A single tryptophan, borne on a strand, stands out in a site otherwise built mostly from helices and rich in glutamates. The site belongs to a RelE-family toxin from a Capnocytophaga toxin-antitoxin system, and the binder is a nanobody with three variable loops, CDR1 to CDR3. Every structure and binding effect described here is computed rather than measured.

Target: MVIRWSFEAKKDYHNSLDYWEEHNGSFEYSSKIIKAVEELELELSNTPLYLGRYSRELQMYVRDILKGRFLIYFTVNEAEDLIEIHYFRGVKQQSIE

Starting nanobody: DVQLVESGGGLVQAGGSLRLSCAASGFTISRSLLYWGRQAPGKGREWVSGILIRMDYIAYASSVKGRFTISRDNAKNTLYLQMNNLKPEDTALYYCVKVKLAGIYGDSGNDDYDYWGQGTQVTVSS

In silico complex, binder last:
């Protein structure tokens, strides 16, 4: 399956990386976030049996990375062979659920 | 084999400019996480600027924001660092790093080793 990031998800992802780089004065944690995101993207692109928990309110699947520190919200369009990532959130940020 | 070869260092007066190059081979930079780091004599390593090309993400250390610009040429598989308004405190060995990611983009195995260039010396005279 092909993975596409919405503008809002990409913006939130970039903002989270920028925050931790500024806060830590280092790229190490951003590198860990990036690695975890790419591992999840690889898993989802291979059409796993378990996609994630389903949020009925958002009508989206939800997965976490880095032991629950970040949440990734996505939809699956099987007809177009497409996974769209709509939101990227740090768990301590304002919830959208 | 993954290789990173830096060039473009040299001696420059304060206020001057240099452009560093990092020629990459053994992988495609367009799908990679890359950064410039530096190490001044007798000091620890410091990150300078990073890029994740496929996500259009670029970041800078606060000490170089507004003065340094990271860029790339995907056709030449080469990363660049344009350094303007150089200061004596920018004196360091500058190196590029490829961060080892999961095998989604051609990397294999479970190791977390990054690949490092040998570096190019930048010396800024006062």
């Amino acid at each position: 399956m092909v993975i596409r990031w919405s503008f809002e998800a990409k913006k939130d992802y970039h903002n989270s990386l920028d925050y931790w780089e500024e806060h830590n004065g280092s790229f190490e944690y951003s590198s860990k976030i990036i690695k975890a995101v790419e591992e999840l993207e690889l898993e989802l692109s291979n059409t796993p049996l378990y996609l994630g928990r389903y949020s009925r309110e958002l009508q989206m699947y939800v997965r976490d990375i880095l032991k629950g520190r970040f949440l990734i919200y996505f939809t699956v369009n099987e007809a177009e062979d497409l996974i769209e990532i709509h939101y990227f959130r740090g768990v301590k940020q304002q919830s959208i659920e | 084999d993954v290789q990173l070869v830096e060039s473009g260092g040299g001696l420059v007066q304060a206020g001057g400019s240099l452009r560093l190059s990092c020629a990459a081979s053994g992988f495609t930079i367009s799908r990679s996480l890359l950064y410039w780091g530096r190490q001044a004599p007798g000091k620890g390593r410091e990150w300078v600027s990073g890029i994740l090309i496929r996500m259009d993400y670029i970041a800078y250390a606060s000490s170089v924001k507004g003065r340094f610009t990271i860029s790339r040429d995907n056709a030449k598989n080469t990363l660049y660092l344009q350094m303007n308004n150089l200061k004596p405190e920018d004196t360091a060995l500058y190196y590029c790093v490829k961060v080892k990611l999961a095998g989604i983009y051609g990397d294999s195995g479970n190791d977390d080793y990054d690949y490092w260039g040998q570096g190019t010396q930048v010396t800024v005279s006062s």

Residues are numbered sequentially along each chain. Substitutions are always in the binder, and each trial is compared with the reference, the best design so far.

Binder Tyr57 in CDR2 rests against target His14, Leu17, Asp18 and Glu21, hydrogen bonding to the last two, while Asp112 in CDR3 forms a salt bridge with target Lys35. Does the Tyr57Met and Asp112Trp variant bind more tightly than the starting design? No, it is predicted to bind far less tightly. Met57 reaches target Tyr13, His14 and Leu17 but makes none of the tyrosine's hydrogen bonds, and Trp112 finds no lasting partner. Either loss of polar contact could be responsible.

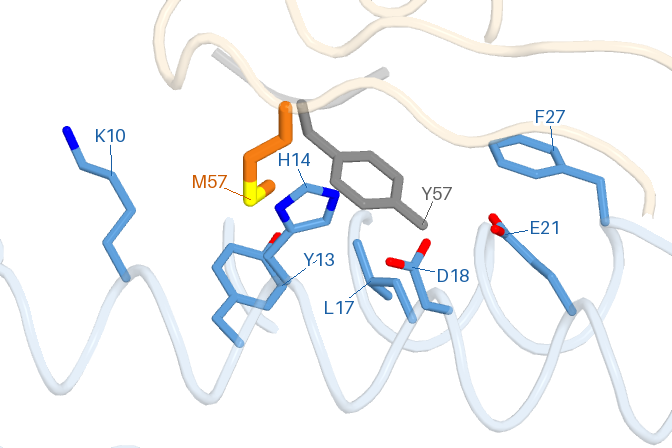
Tyr57Met beside target His14, Leu17, Asp18 and Glu21, with the old side chain gray, the new one orange and target residues blue. In every panel, a dashed line is a polar contact in that particular model; the text goes by what most predictions agree on, which may be fewer bonds.

In CDR3, Ala102 touches target Glu39, and Ile104 only grazes target Glu38 and Leu42. Do Ala102Pro and Ile104Ala favour or disfavour binding? They are predicted to favour it, and the variant becomes the reference. Pro102 lies against both glutamates, Ala104 meets Leu42, and binder Tyr105 gains contact with target Glu41. A stiffer, less bulky loop may settle more easily onto the helix.

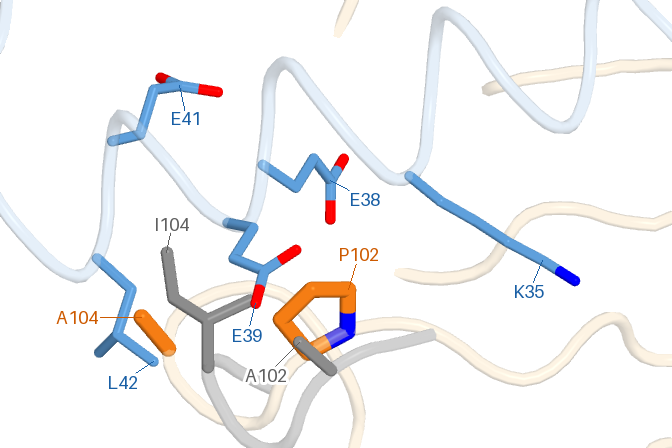
Ala102Pro and Ile104Ala near target Glu38, Glu39 and Leu42.

In CDR1, Leu33 contacts target Phe27 and Ile34, while Tyr35 has no steady partner. Are Leu33Tyr and Tyr35Leu a gain, a loss or a wash? A predicted gain, so both join the reference. Tyr33 keeps the contact with Ile34 and hydrogen bonds to target Ser31, while Leu35 and binder Ala59 now meet Phe27. The pair plausibly adds a polar anchor while keeping the nonpolar patch covered.

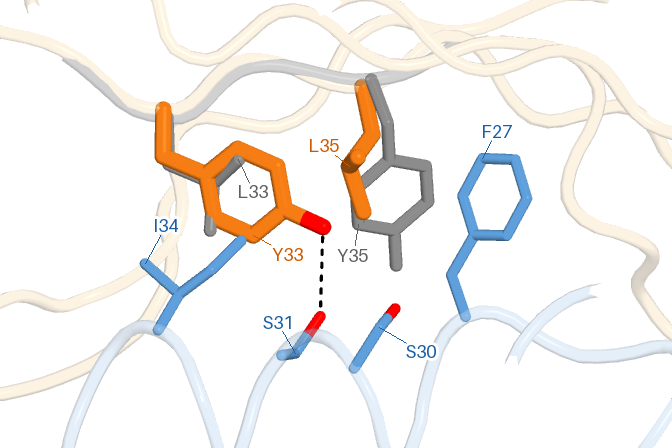
Leu33Tyr and Tyr35Leu facing target Phe27, Ser31 and Ile34.

Gly50 in CDR2 just brushes target Phe27, and Arg54 forms salt bridges with target Glu38 and Glu41. Is Gly50Ala with Arg54Val favourable or unfavourable? Strongly unfavourable, by the prediction. Ala50 leans on Phe27, but Val54 holds no steady contact. Removing a positive charge from an acidic patch is a likely cost, though crowding at position 50 may contribute.

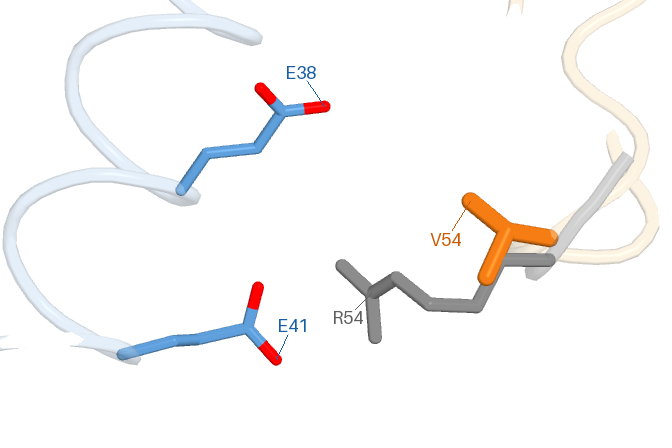
Arg54Val beside target Glu38 and Glu41.

Binder Tyr33 hydrogen bonds to target Ser31 and lies against Ile34. Could you say whether Tyr33Ile is a favourable change? No, it is computed to be unfavourable. Ile33 touches target Phe27 and Ile34 but has no hydroxyl to offer Ser31. Although other contacts shift too, this lone substitution suggests that nonpolar packing cannot fully replace the tyrosine.

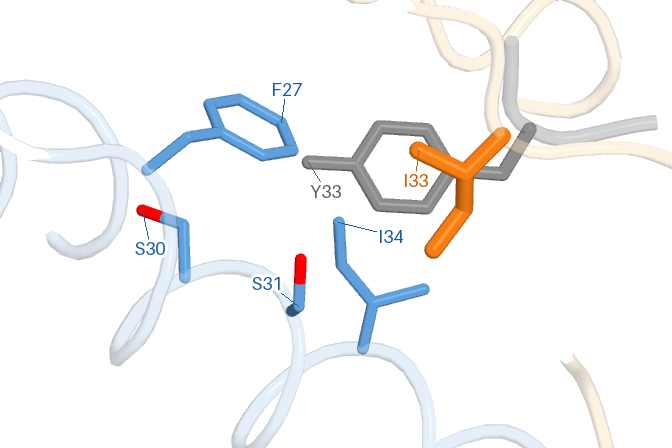
Tyr33Ile among target Phe27, Ser31 and Ile34.

Consider Tyr57Leu, at the binder tyrosine that spans target His14 to Glu21 and hydrogen bonds to Asp18 and Glu21. Does it raise, lower or preserve binding? It lowers predicted binding sharply. Like methionine, leucine reaches only target Tyr13, His14 and Leu17, and binder Met55 again loses its backbone hydrogen bond to His14. With nothing else substituted, the cost belongs to position 57, which seems to need both the ring's reach and its hydroxyl.

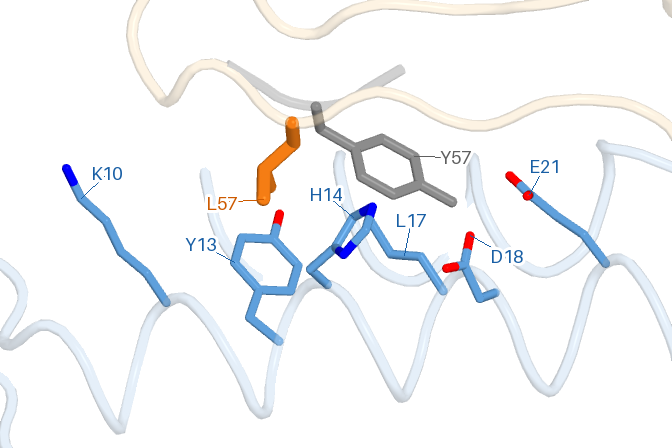
Tyr57Leu near target Tyr13, His14, Leu17, Asp18 and Glu21.

In CDR3, Leu101 sits against target Lys35 and Glu38, and Tyr105 against Glu38 and Glu41. Do Leu101Ile and Tyr105Asp tighten binding? No, the variant is expected to bind less tightly. Ile101 keeps only Glu38, and Asp105 has no stable contact. The glutamates may repel an aspartate, and isoleucine's early branch may fit less well, but the two effects cannot be separated.

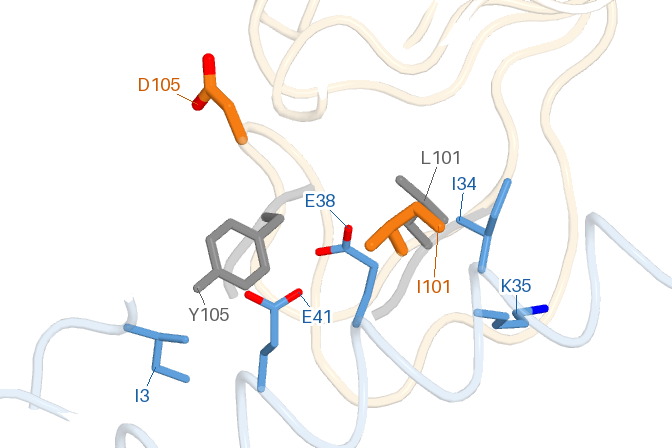
Leu101Ile and Tyr105Asp beside target Lys35, Glu38 and Glu41.

Binder Leu35 touches target Phe27, and Ala104 touches target Leu42. Does restoring the starting residues, through Leu35Tyr and Ala104Ile, favour or disfavour binding? The prediction is that it disfavours binding. Ile104 reaches target Ser45 as well as Leu42, but Tyr35 loses Phe27, and binder Tyr57 gives up part of its hold on target Asp18 and Glu21. Extra bulk at either position may nudge the binder out of place.

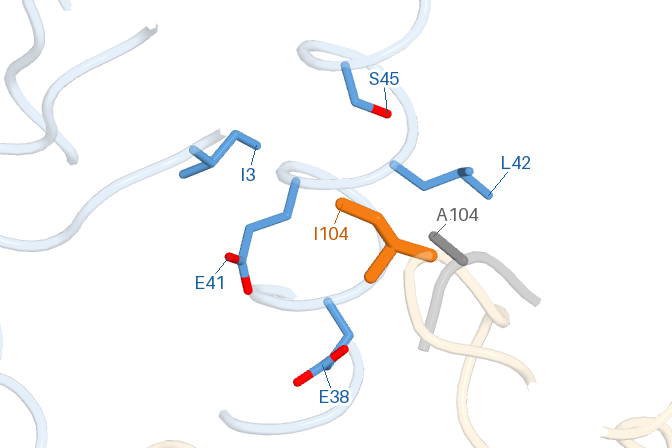
Ala104Ile near target Leu42 and Ser45.

Binder Pro102 rests on target Glu38 and Glu39, and Tyr105 on Glu38 and Glu41. Are Pro102Gln and Tyr105Trp a gain, a loss or a wash? A predicted wash, so the reference stays. Gln102 makes only glancing contacts, Trp105 lies against target Ser31, Lys32 and Lys35, and the backbone of binder Gly103 hydrogen bonds to Lys35. The loop appears to trade one arrangement for another of similar worth.

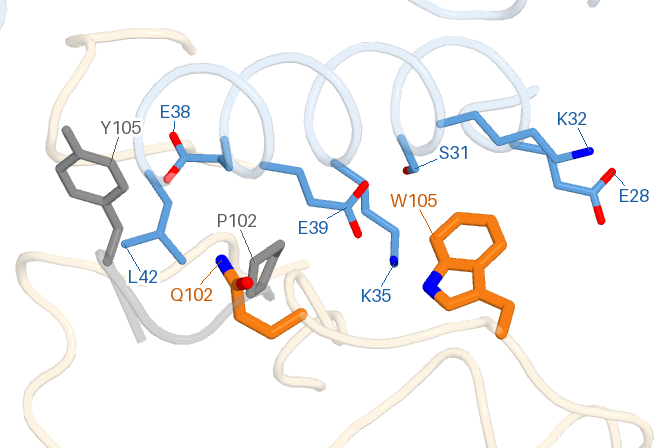
Tyr105Trp and Pro102Gln near target Ser31, Lys32, Lys35 and Glu38, with the old binder laid onto the new pose.

Ser32 in CDR1 has no steady contact with the target. Is Ser32Gly favourable or unfavourable? Neither; it looks neutral in the prediction and is not kept. Glycine makes no lasting contact either, so the serine's side chain probably contributes little.

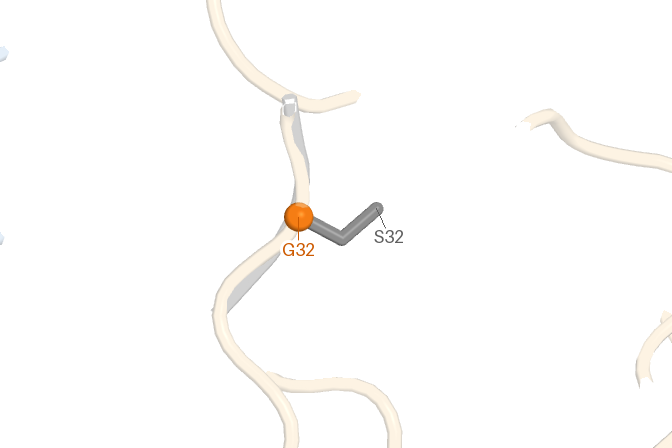
Ser32Gly, with no target residue close enough to be drawn.

Binder Tyr33 engages target Ser31 and Ile34, while Ile58 in CDR2 has no regular partner. Would Tyr33Leu with Ile58Pro be a favourable change? No, it is predicted to be very unfavourable. The complex cannot be modelled with confidence, so no new contacts can be described. Leu33 was tolerated in the starting design, which casts suspicion on a proline distorting the backbone beside Tyr57, although losing Tyr33 probably costs something too.

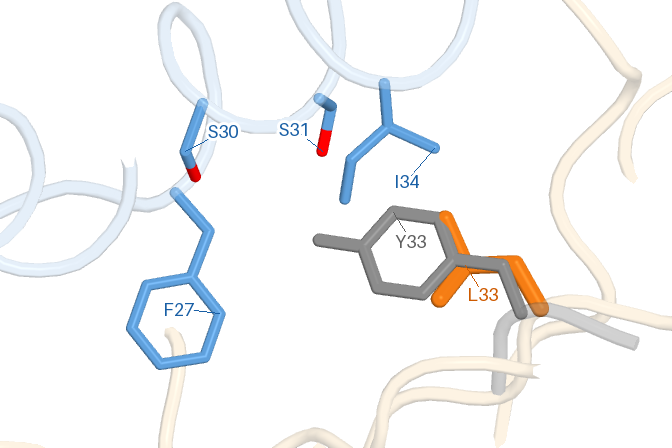
Tyr33Leu near target Phe27, Ser31 and Ile34, with the variant laid onto the earlier design's pose.

Consider Arg31Asn, at a CDR1 residue with no steady target contact. Does it raise, lower or preserve binding? It raises predicted binding, and the variant becomes the reference. Asn31 also stays clear of the target. Elsewhere, the backbones of binder Gly103 and Ala104 gain hydrogen bonds to target Glu38, which loses its salt bridge with binder Arg54. The effect seems indirect, and the contacts do not explain how it arises.

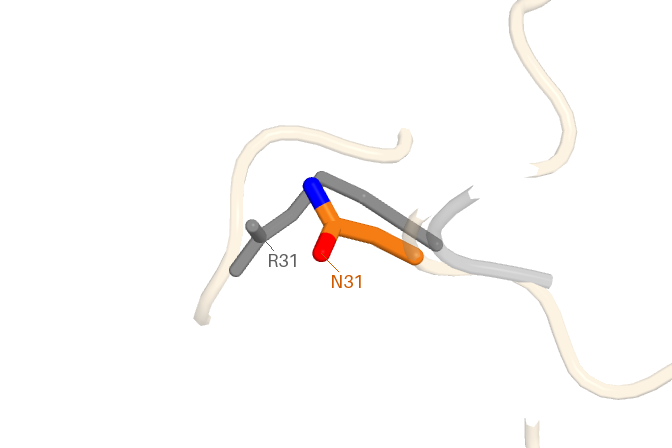
Arg31Asn, with no target residue near enough to be drawn.

Binder Ile58 skims target Asp18, and Leu101 lies against target Lys35 and Glu38. Does the Ile58Pro and Leu101Gly variant bind more tightly? No, far less tightly, according to the prediction. Once more a design containing Pro58 yields no reliable binding arrangement. The proline remains suspect, but glycine also removes the leucine's packing and may loosen CDR3.

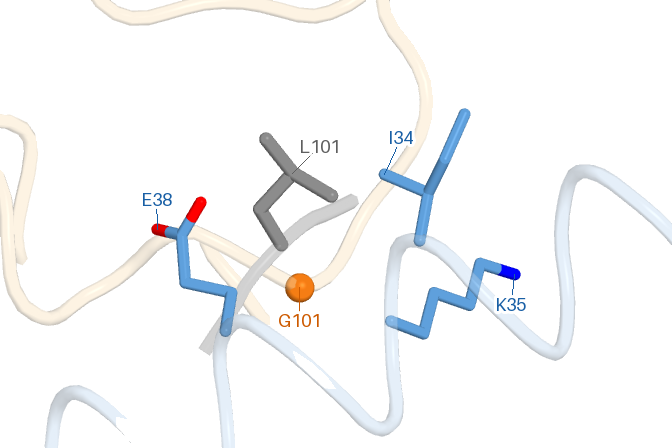
Leu101Gly near target Ile34, Lys35 and Glu38, with the variant laid onto the earlier design's pose.

Asn110 in CDR3 makes no lasting contact with the target. Does Asn110Asp favour or disfavour binding? It is predicted to do neither, and the reference stands. Asp110 has no steady partner either, so its charge is presumably too far from the acidic surface to matter.

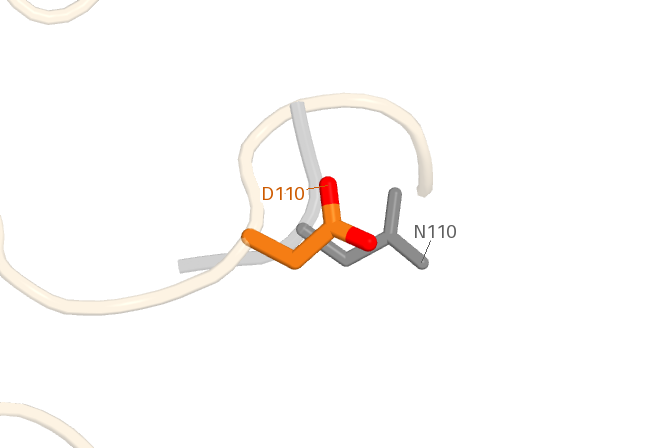
Asn110Asp, with no target residue within drawing range.

Binder Gly50 lightly touches target Phe27, and Tyr105 now hydrogen bonds to target Glu41 and lies against it. Are Gly50Arg and Tyr105His a gain, a loss or a wash? A large predicted loss. Arg50 contacts Phe27, forms a salt bridge with target Glu21 and hydrogen bonds to target Ser30, while His105 preserves the contacts with Glu41. However, target Glu38 trades its hydrogen bonds to the CDR3 backbone for the old salt bridge with binder Arg54. The new contacts may come at the price of a poorer overall fit, though neither substitution is tested alone.

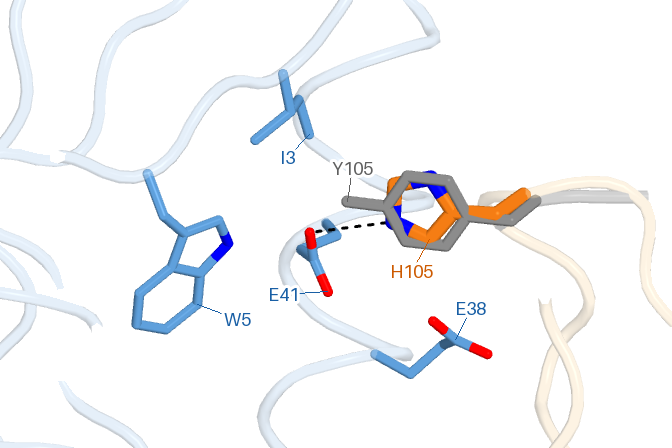
Tyr105His beside target Glu38 and Glu41.

Binder Leu52 in CDR2 rests on target Ile34, and Tyr57 retains its hydrogen bonds to target Asp18 and Glu21. Is Leu52Pro with Tyr57Asp favourable or unfavourable? It is computed to be highly unfavourable, and the binder's placement becomes too uncertain to interpret. Aspartate would put a negative charge by two acidic residues, and proline could disturb CDR2, so either might be the cause.

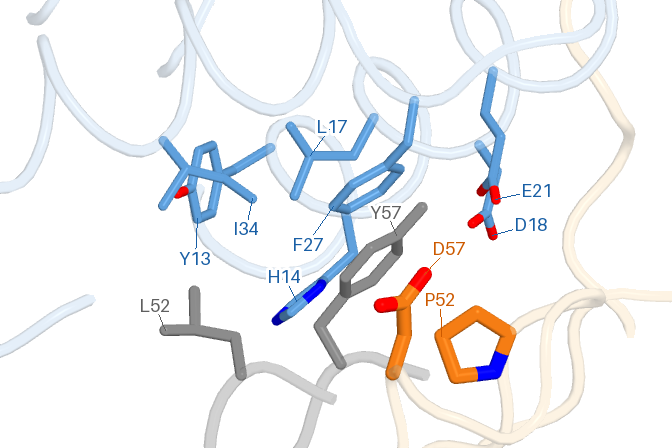
Tyr57Asp and Leu52Pro near target Leu17, Asp18, Glu21 and Ile34.

The best design overall carries Arg31Asn, Leu33Tyr, Tyr35Leu, Ala102Pro and Ile104Ala. It is predicted to bind far better than the starting nanobody, with a confidently modelled interface.

Final nanobody: DVQLVESGGGLVQAGGSLRLSCAASGFTISNSYLLWGRQAPGKGREWVSGILIRMDYIAYASSVKGRFTISRDNAKNTLYLQMNNLKPEDTALYYCVKVKLPGAYGDSGNDDYDYWGQGTQVTVSS

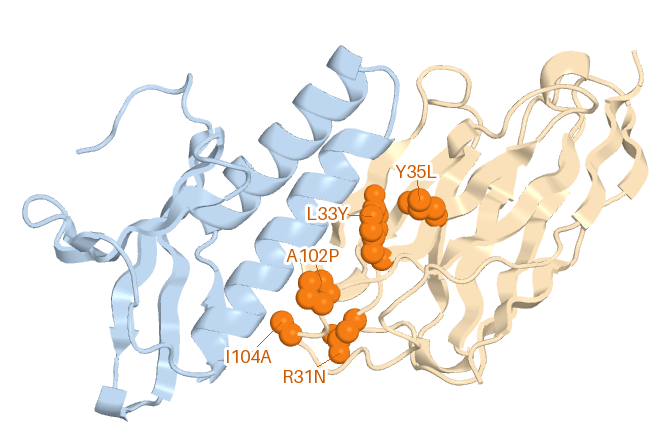
The whole final complex, with the target pale blue, the binder pale orange and side chains that differ from the start shown as orange spheres.

Against this target, the predictions favour tyrosines that both pack and hydrogen bond. The clearest case is binder Tyr57, along target His14, Leu17, Asp18 and Glu21, followed by Tyr33, at target Ser31 and Ile34. Nonpolar binder side chains fill in around them: Met55 on target Trp5, Lys10 and Tyr13, Leu52 on Ile34, and Trp47 and Ala59 on Phe27.

The target's glutamates appear to suit positive charges and hydrogen bond donors. Binder Arg54 and Tyr105 meet Glu41, binder Lys65 pairs with Glu22, and the backbone at binder positions 103 and 104 bonds to Glu38, beside Leu101 and Pro102. The predictions also favour Asn31 and, with less certainty, Leu35 and a small residue at 104, while positions 32 and 110 tolerate the changes tried.

They argue against aliphatic replacements for Tyr57 or Tyr33. On the weaker evidence of paired substitutions, they also discourage losing Arg54 or Leu101, enlarging Gly50, placing proline at 52 or 58, and turning an aspartate toward the target's acidic residues.